The target is CheW from Acetobacteraceae, a coupling protein of bacterial chemotaxis, and the binder is a 75-residue minibinder. Every structure and binding outcome here comes from computation, with nothing measured.

Target sequence: MSLEEKKQTDGQVNGVSPVSSGGREQMIIFTVGEQRYCIPILSIKEIREFEDPTYLPHCPAYVEGAINIRGNIVTVVNLANYLGTAPQADNERRVVIIIEDGASRATCGLLVDSVIGITEIALDEIQPISVDGGAAELSGLVSIGERVIRILRLDTVLSRLLGDQAVSTAAG

Starting binder: MYEFRFAFSGDKGLRTEDDAAEYAKRFLRRFGLDLSRDDDDGYVLYNFNNGELFSAEFEYDEDDNTWYLVARRAQ

In silico complex, binder last:
Amino acid sequence: MSLEEKKQTDGQVNGVSPVSSGGREQMIIFTVGEQRYCIPILSIKEIREFEDPTYLPHCPAYVEGAINIRGNIVTVVNLANYLGTAPQADNERRVVIIIEDGASRATCGLLVDSVIGITEIALDEIQPISVDGGAAELSGLVSIGERVIRILRLDTVLSRLLGDQAVSTAAG
Amino acid sequence: MYEFRFAFSGDKGLRTEDDAAEYAKRFLRRFGLDLSRDDDDGYVLYNFNNGELFSAEFEYDEDDNTWYLVARRAQ
């Protein structure tokens, strides 16, 4: 029907995904501890400097707190705590990356130690990681130069956060 | 086309768009990005790592005292 990818908008449910062996994707690269991670820039709504969020009692240890962005409450995840790694010492370079899942529209902020840059990666150069590969939070690895970059699985992060928040209301 | 934004709190003393632009230039250099003024009233973000360009403009939100640099990829 279309010579180019067409977004399905009218209830047509042909779920065929195009295979793109030469595809490339823009990624933001950041640090958590001594490791480098990346996520697709298309998943990002906003980037801001870290400022102390509003404390949320009774949340998991990886929740730093919440911030109010234009009337919307956004939970901030401390990625070092989430991943179980030692963070770098406090520094003024920390940022919060606000992400949104396209399907669920779920959002959260990711507190990271610093941002390195935005670059393009080739999708066929990604080394996939299965869930059994030792980290459910990673979807793959990619090498840029001599550095290995870990690709963060955003849907896993968002699902765990939402699940943990839902359980917190069970006592009522 | 897609867009994302950088947020800069006006609590840092950013009272005008020029204040926000000057602050943003320093912040964005950490990302390998150069913010420069276009011929009109807009801005361009240039990515030194891959040569990519974004069109950009500032918006100010009075309710949260925040300057937003809205970056858009043309096309």

The site centres on the target's K45–E49 strand, with helical I41 and L42, the V115–E120 stretch, Q26 and R70 nearby. The binder's first strand pairs with K45 and I47 through backbone hydrogen bonds. The starting design is the initial running best.

Binder F4, on the first strand, rests against target I41, and loop residue K12 forms salt bridges with target E49 and E51. Is the F4W/K12R variant predicted to bind more tightly than the running best?

Result: No, much less tightly. R12 keeps the salt bridges, and W4 touches target I118 as well as I41. The contacts do not explain the loss, though tryptophan may be too bulky here.

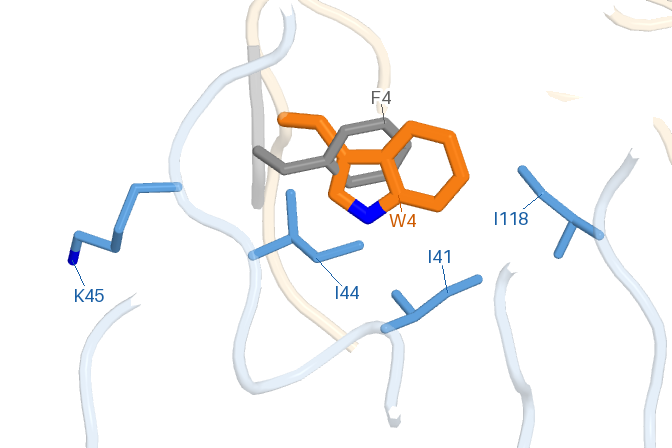
F4W near target I41, I44, K45 and I118, with the old side chain gray, the new one orange and target residues blue. Here and below, any dashes link polar atoms that lie close in one sampled model; only those that persist from model to model count as bonds in the text.

Binder Y2, on the first strand, lies against target I41 and L42, while loop residue N49 grazes target G117 and I118. Would Y2F/N49L be expected to mature affinity?

Result: No, predicted affinity erodes. F2 keeps the same partners, and L49 settles against target I116 and G117. Leucine cannot hydrogen-bond through its side chain, which may matter in this loop.

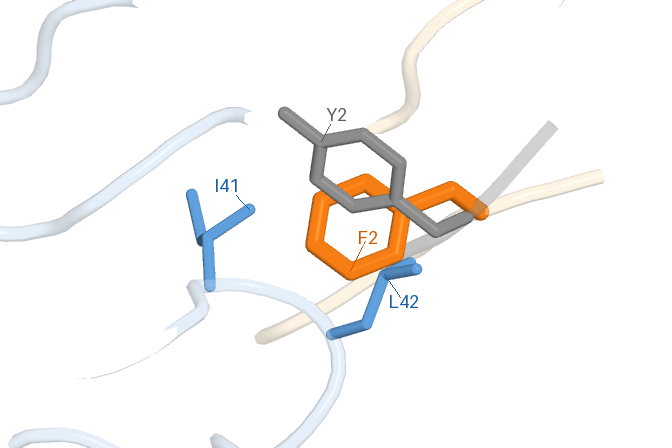
Y2F beside target I41 and L42, with the old binder laid onto the new pose.

Y2F next comes with R5D and T66Y. Binder R5 pairs with the target strand and touches target E46, but sits near the like-charged R70. Binder T66, on the fifth strand, only brushes target R48. Suppose you need a binder at least as good as the running best: does Y2F/R5D/T66Y clear that bar?

Result: Yes, it is predicted to surpass it, and all three changes carry forward. Y66 lies against target R48 and hydrogen-bonds to E51. D5 keeps the strand pairing but now has a like-charged neighbour in target E46, and binder Y68 loses its hydrogen bond to target R70. No single change can be credited.

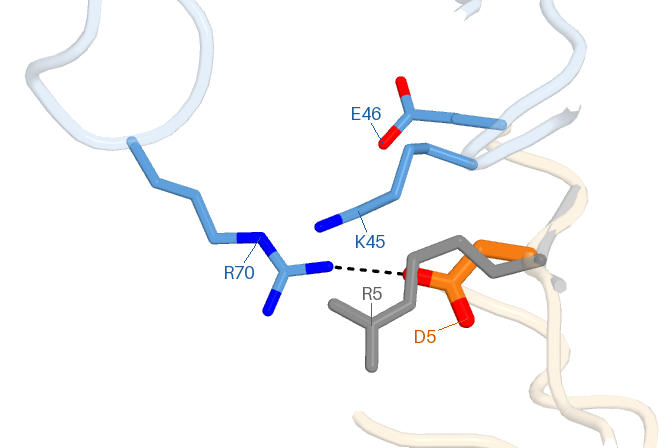
R5D among target K45, E46 and R70.

Binder D5 and A7 both pair with the target backbone, and A7 also touches target E46 and R48. F27, on the binder's helix, covers target E49 and V95. Does D5H/A7K/F27W leave predicted affinity intact?

Result: No, it drops steeply, and the complex cannot be modelled reliably. Larger side chains may crowd the interface, and lysine would bring positive charge near target R48.

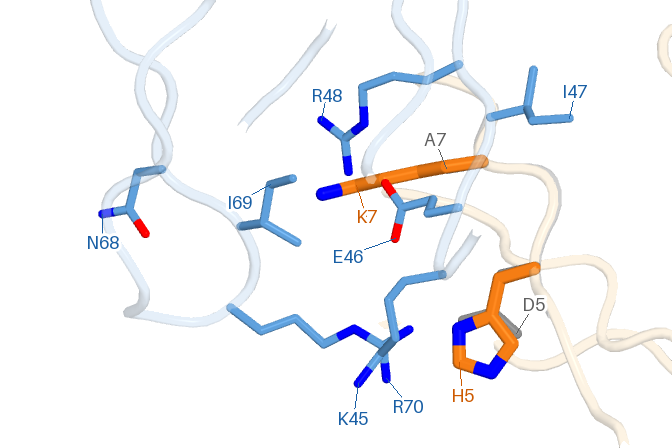
A7K and D5H near target K45–R48 and R70, with the variant laid onto the earlier design's pose.

Binder F2 contacts target I41 and L42. On the helix, Y23 hydrogen-bonds to target E49, which F27 also touches. Does F2L/Y23F/F27M bind more tightly than the running best in the model?

Result: No, far less tightly, and the binder shifts. L2 trades target L42 for Q26, F23 hardly reaches E49, and M27 loses V95. Binder K12's salt bridge to target E49 and binder N47's hydrogen bond to target I118 also go. Losing the Y23 hydroxyl and two aromatic rings plausibly loosens the fit.

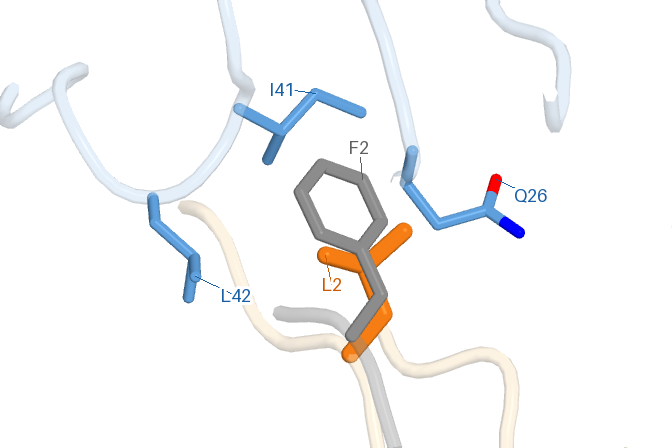
F2L near target Q26, I41 and L42, with the old binder laid onto the new pose.

Binder A7 shares backbone hydrogen bonding with target I47, and F27 shields target V95. Would A7P/F27E count as affinity-maturing in the prediction?

Result: No, computed affinity erodes severely, with no dependable pose. Proline lacks the amide hydrogen used in strand pairing, and glutamate would face the like-charged target E49. Either could be responsible.

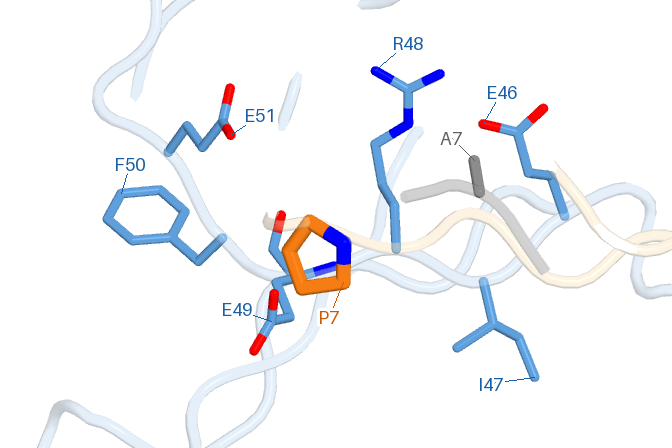
A7P along target E46–E51, with the variant laid onto the earlier design's pose.

Binder N50, in a loop, just reaches target Q26, to which E52 on the fourth strand hydrogen-bonds. Is N50D/E52S predicted to be at least as good as the running best?

Result: Yes, it surpasses it, and both changes are kept. D50 hydrogen-bonds to target Q26 and the E120 backbone and rests against T119, while S52 retains the bond to Q26. Binder F4 gains contact with target I47, and binder F54 with target I41. The pair may let the binder seat more closely.

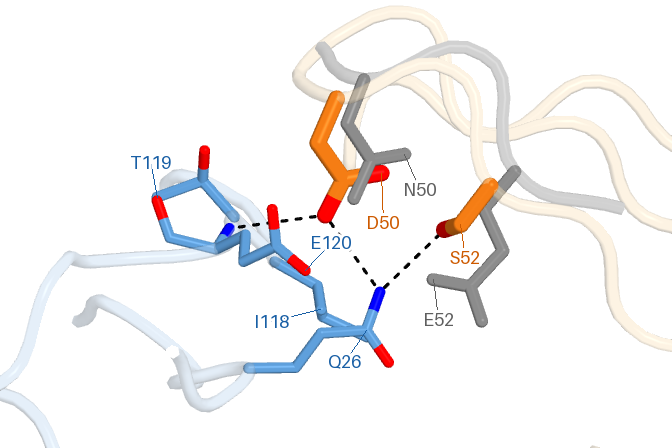
N50D and E52S beside target Q26, I118, T119 and E120.

On the binder's fourth strand, F54 touches target I41 and E59 forms a salt bridge with target R70. Binder Y66 hydrogen-bonds to target R48 and E51. Does modelled affinity survive F54R/E59D/Y66P?

Result: No, it falls sharply and the pose moves. R54 bonds to target Q26 instead, D59 and P66 make no lasting contact, and binder F2 leaves target I41 and L42. A charge probably suits that hydrophobic patch poorly, and proline may distort the binder's sheet.

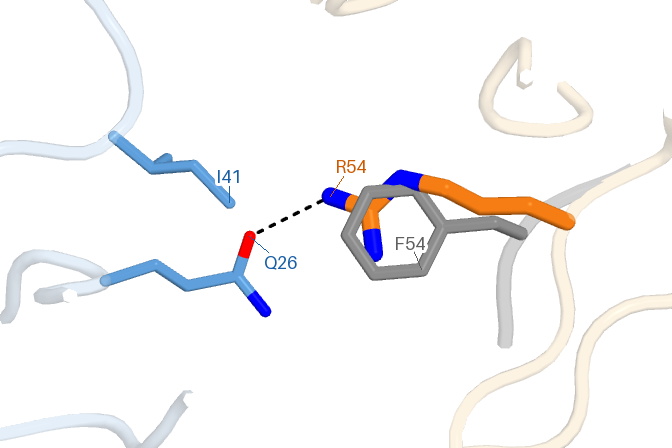
F54R near target Q26 and I41.

Binder F6, on the first strand, sits against target I47, F54 against target I41, and Y66 against target R48. Is F6H/F54Q/Y66Q expected to bind more tightly than the running best?

Result: No, much less tightly, and no trustworthy pose emerges. Replacing phenylalanines with polar residues likely weakens the packing over the target's isoleucines, and perhaps the binder's own core.

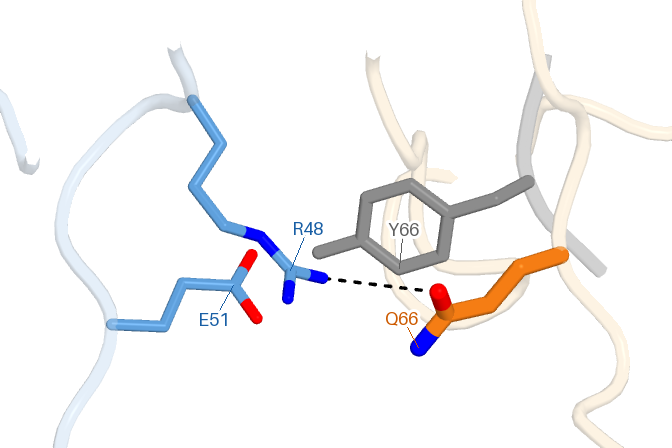
Y66Q near target R48 and E51.

F31, on the binder's helix, contacts target I47 and V115. Binder D50 bonds to target Q26 and E120, and Y66 to target R48 and E51. Would F31N/D50N/Y66T mature predicted affinity?

Result: No, it erodes it heavily. N31 loses target I47, N50 only skims its partners, and T66 makes no steady contact. Binder N49 also loses a hydrogen bond to the target I118 backbone. Asparagine seems a poor match for the hydrophobic surface under position 31, though its effect is not isolated.

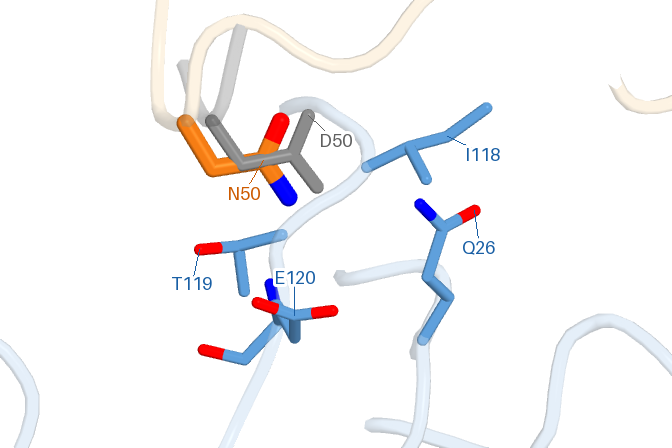
D50N beside target Q26, I118, T119 and E120.

Binder Y23 hydrogen-bonds to target E49, and R73, on the fifth strand, to target Q26. If you need to match the running best, is Y23N/R73W predicted to do so?

Result: No, it falls short. N23 no longer holds the target and W73 merely brushes Q26, although binder F27 gains target I47. Asparagine is probably too short to stand in for tyrosine.

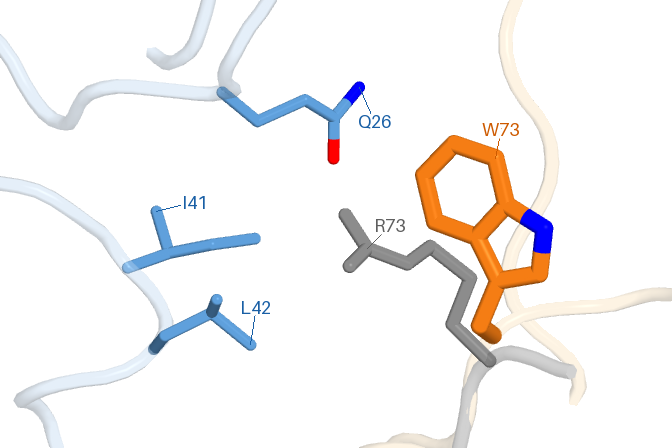
R73W near target Q26, I41 and L42.

Binder D5 pairs with the target strand beside E46, and Y66 engages target R48 and E51. Does D5R/Y66T, which restores both starting residues, leave computed affinity intact?

Result: Yes, it is about the same, and the running best stays. R5 keeps the backbone pairing, T66 makes no lasting contact, and binder Y68 regains its bond to target R70. The effects may offset each other, or neither side chain may matter much, which would hint that Y2F helped earlier.

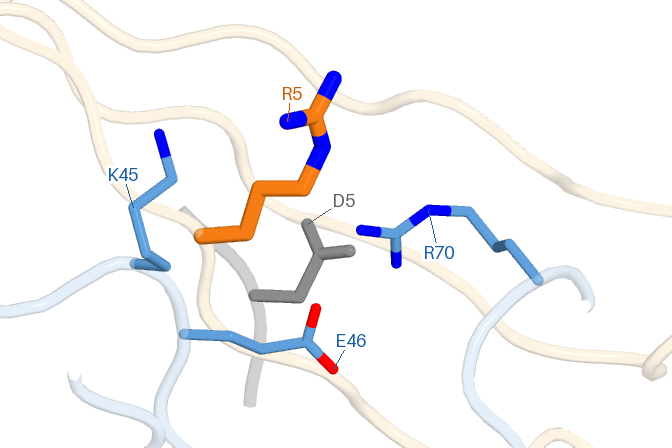
D5R among target K45, E46 and R70.

Binder F2 covers target I41 and L42, and Y23 offers its hydroxyl to target E49. Is F2W/Y23F modelled as binding more tightly than the running best?

Result: No, far less tightly. W2 keeps the same partners, while F23 touches E49 without a hydrogen bond. Every variant lacking Y23 has fared worse, which suggests that this bond matters, though tryptophan's bulk could contribute.

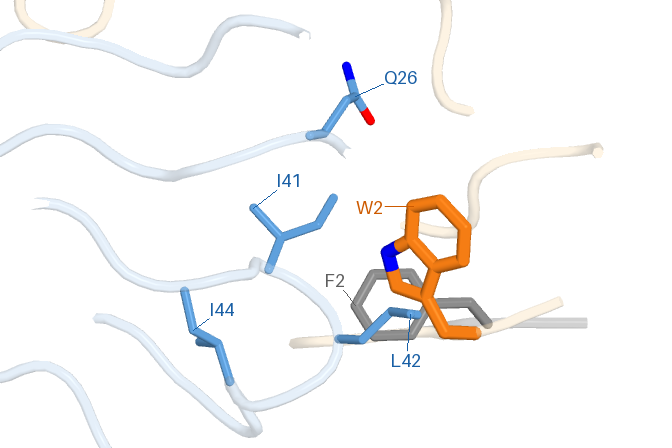
F2W near target Q26, I41, L42 and I44.

Binder D5 pairs with the backbone of target K45 and I47, and F6 lies against I47. Would D5N/F6H be predicted to mature affinity?

Result: No, it erodes greatly, and the binder cannot be placed with confidence. Position 5 has accepted either charge, and both F6H variants lose a reliable pose, so histidine beside target I47 is the likelier cause.

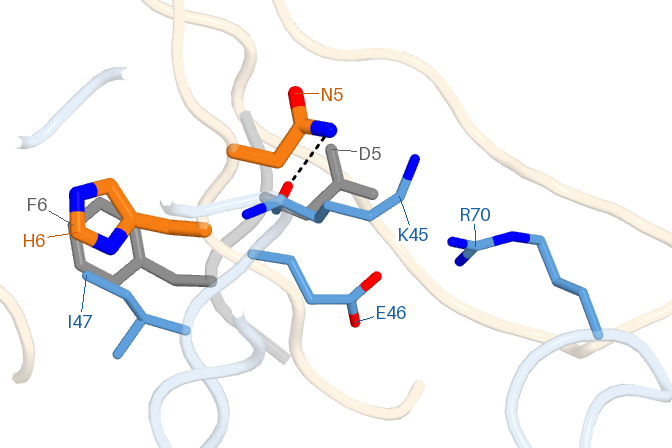
D5N and F6H near target K45, E46, I47 and R70.

Binder E3, on the first strand, grazes target I44, and L33, on the second, grazes target I118. Binder D50 bonds to target Q26 and E120. Is E3D/L33N/D50Q expected to meet the standard of the running best?

Result: No, it falls far short. D3 still grazes I44, N33 loses contact, and Q50 keeps Q26 and T119 but not E120. Binder F54 also leaves target I41. These modest losses do not fully explain the drop; L33 may support the binder's fold.

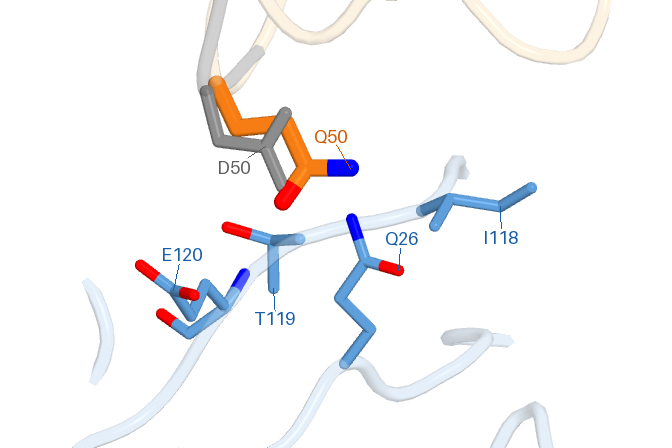
D50Q beside target Q26, I118, T119 and E120.

Binder E3 lightly touches target I44, while binder D50 and R73 both hydrogen-bond to target Q26. Does E3R/D50S/R73Q preserve predicted affinity?

Result: Yes, it is essentially intact, and the running best is unchanged. Q73 keeps the bond to Q26, S50 only skims target E120, and R3 sits near the like-charged target R70. Binder Q75 gains contact with target L42. The bonds made by D50 therefore seem dispensable, at least in this combination.

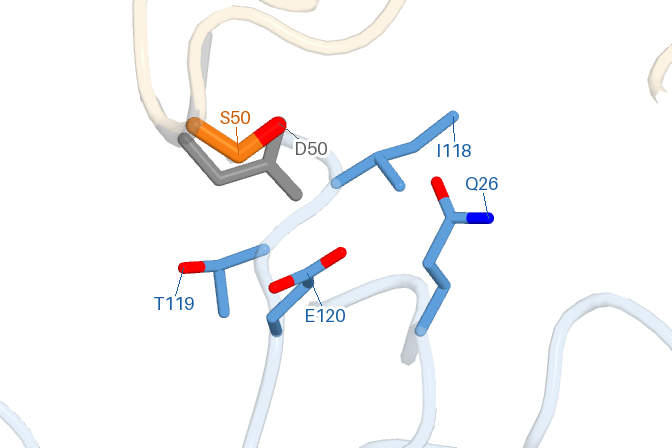
D50S beside target Q26, I118, T119 and E120.

The best design overall carries Y2F/R5D/N50D/E52S/T66Y. It has a confidently modelled interface and is predicted to bind far better than the starting design.

Final binder: MFEFDFAFSGDKGLRTEDDAAEYAKRFLRRFGLDLSRDDDDGYVLYNFNDGSLFSAEFEYDEDDNYWYLVARRAQ

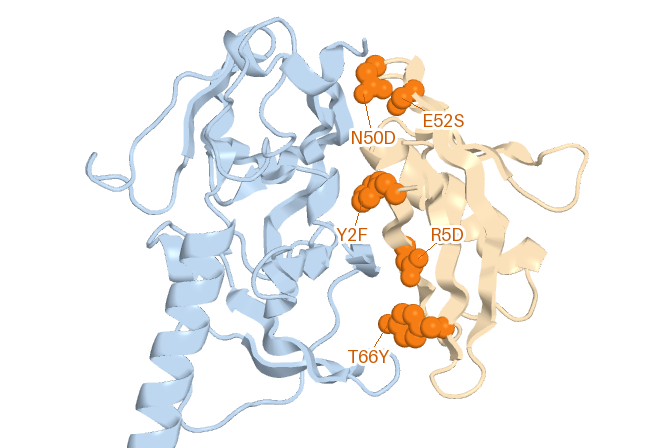
The whole final complex, with the target pale blue, the binder pale orange and side chains that differ from the start as orange spheres.

For this target, the predictions favor a binder strand that pairs with target K45 and I47 through positions 5 and 7, with a small residue at 7 and either aspartate or arginine at 5. They favor phenylalanines at binder positions 2, 4, 6, 27, 31 and 54, covering the target's hydrophobic I41, L42, I44, I47, V95 and V115, and a tyrosine at 23 to hydrogen-bond with target E49.

Around target Q26 and E120, they favor short polar residues at binder positions 50 and 52, and a hydrogen-bond donor such as arginine or glutamine at 73. Tyrosine at 66 reaches target R48 and E51 but appears optional. Since changes were always tested in groups, these preferences are inferences. The predictions argue against proline in the strands, polar or charged replacements for the phenylalanines or L33, tryptophan at the positions tried, and loss of the Y23 hydroxyl.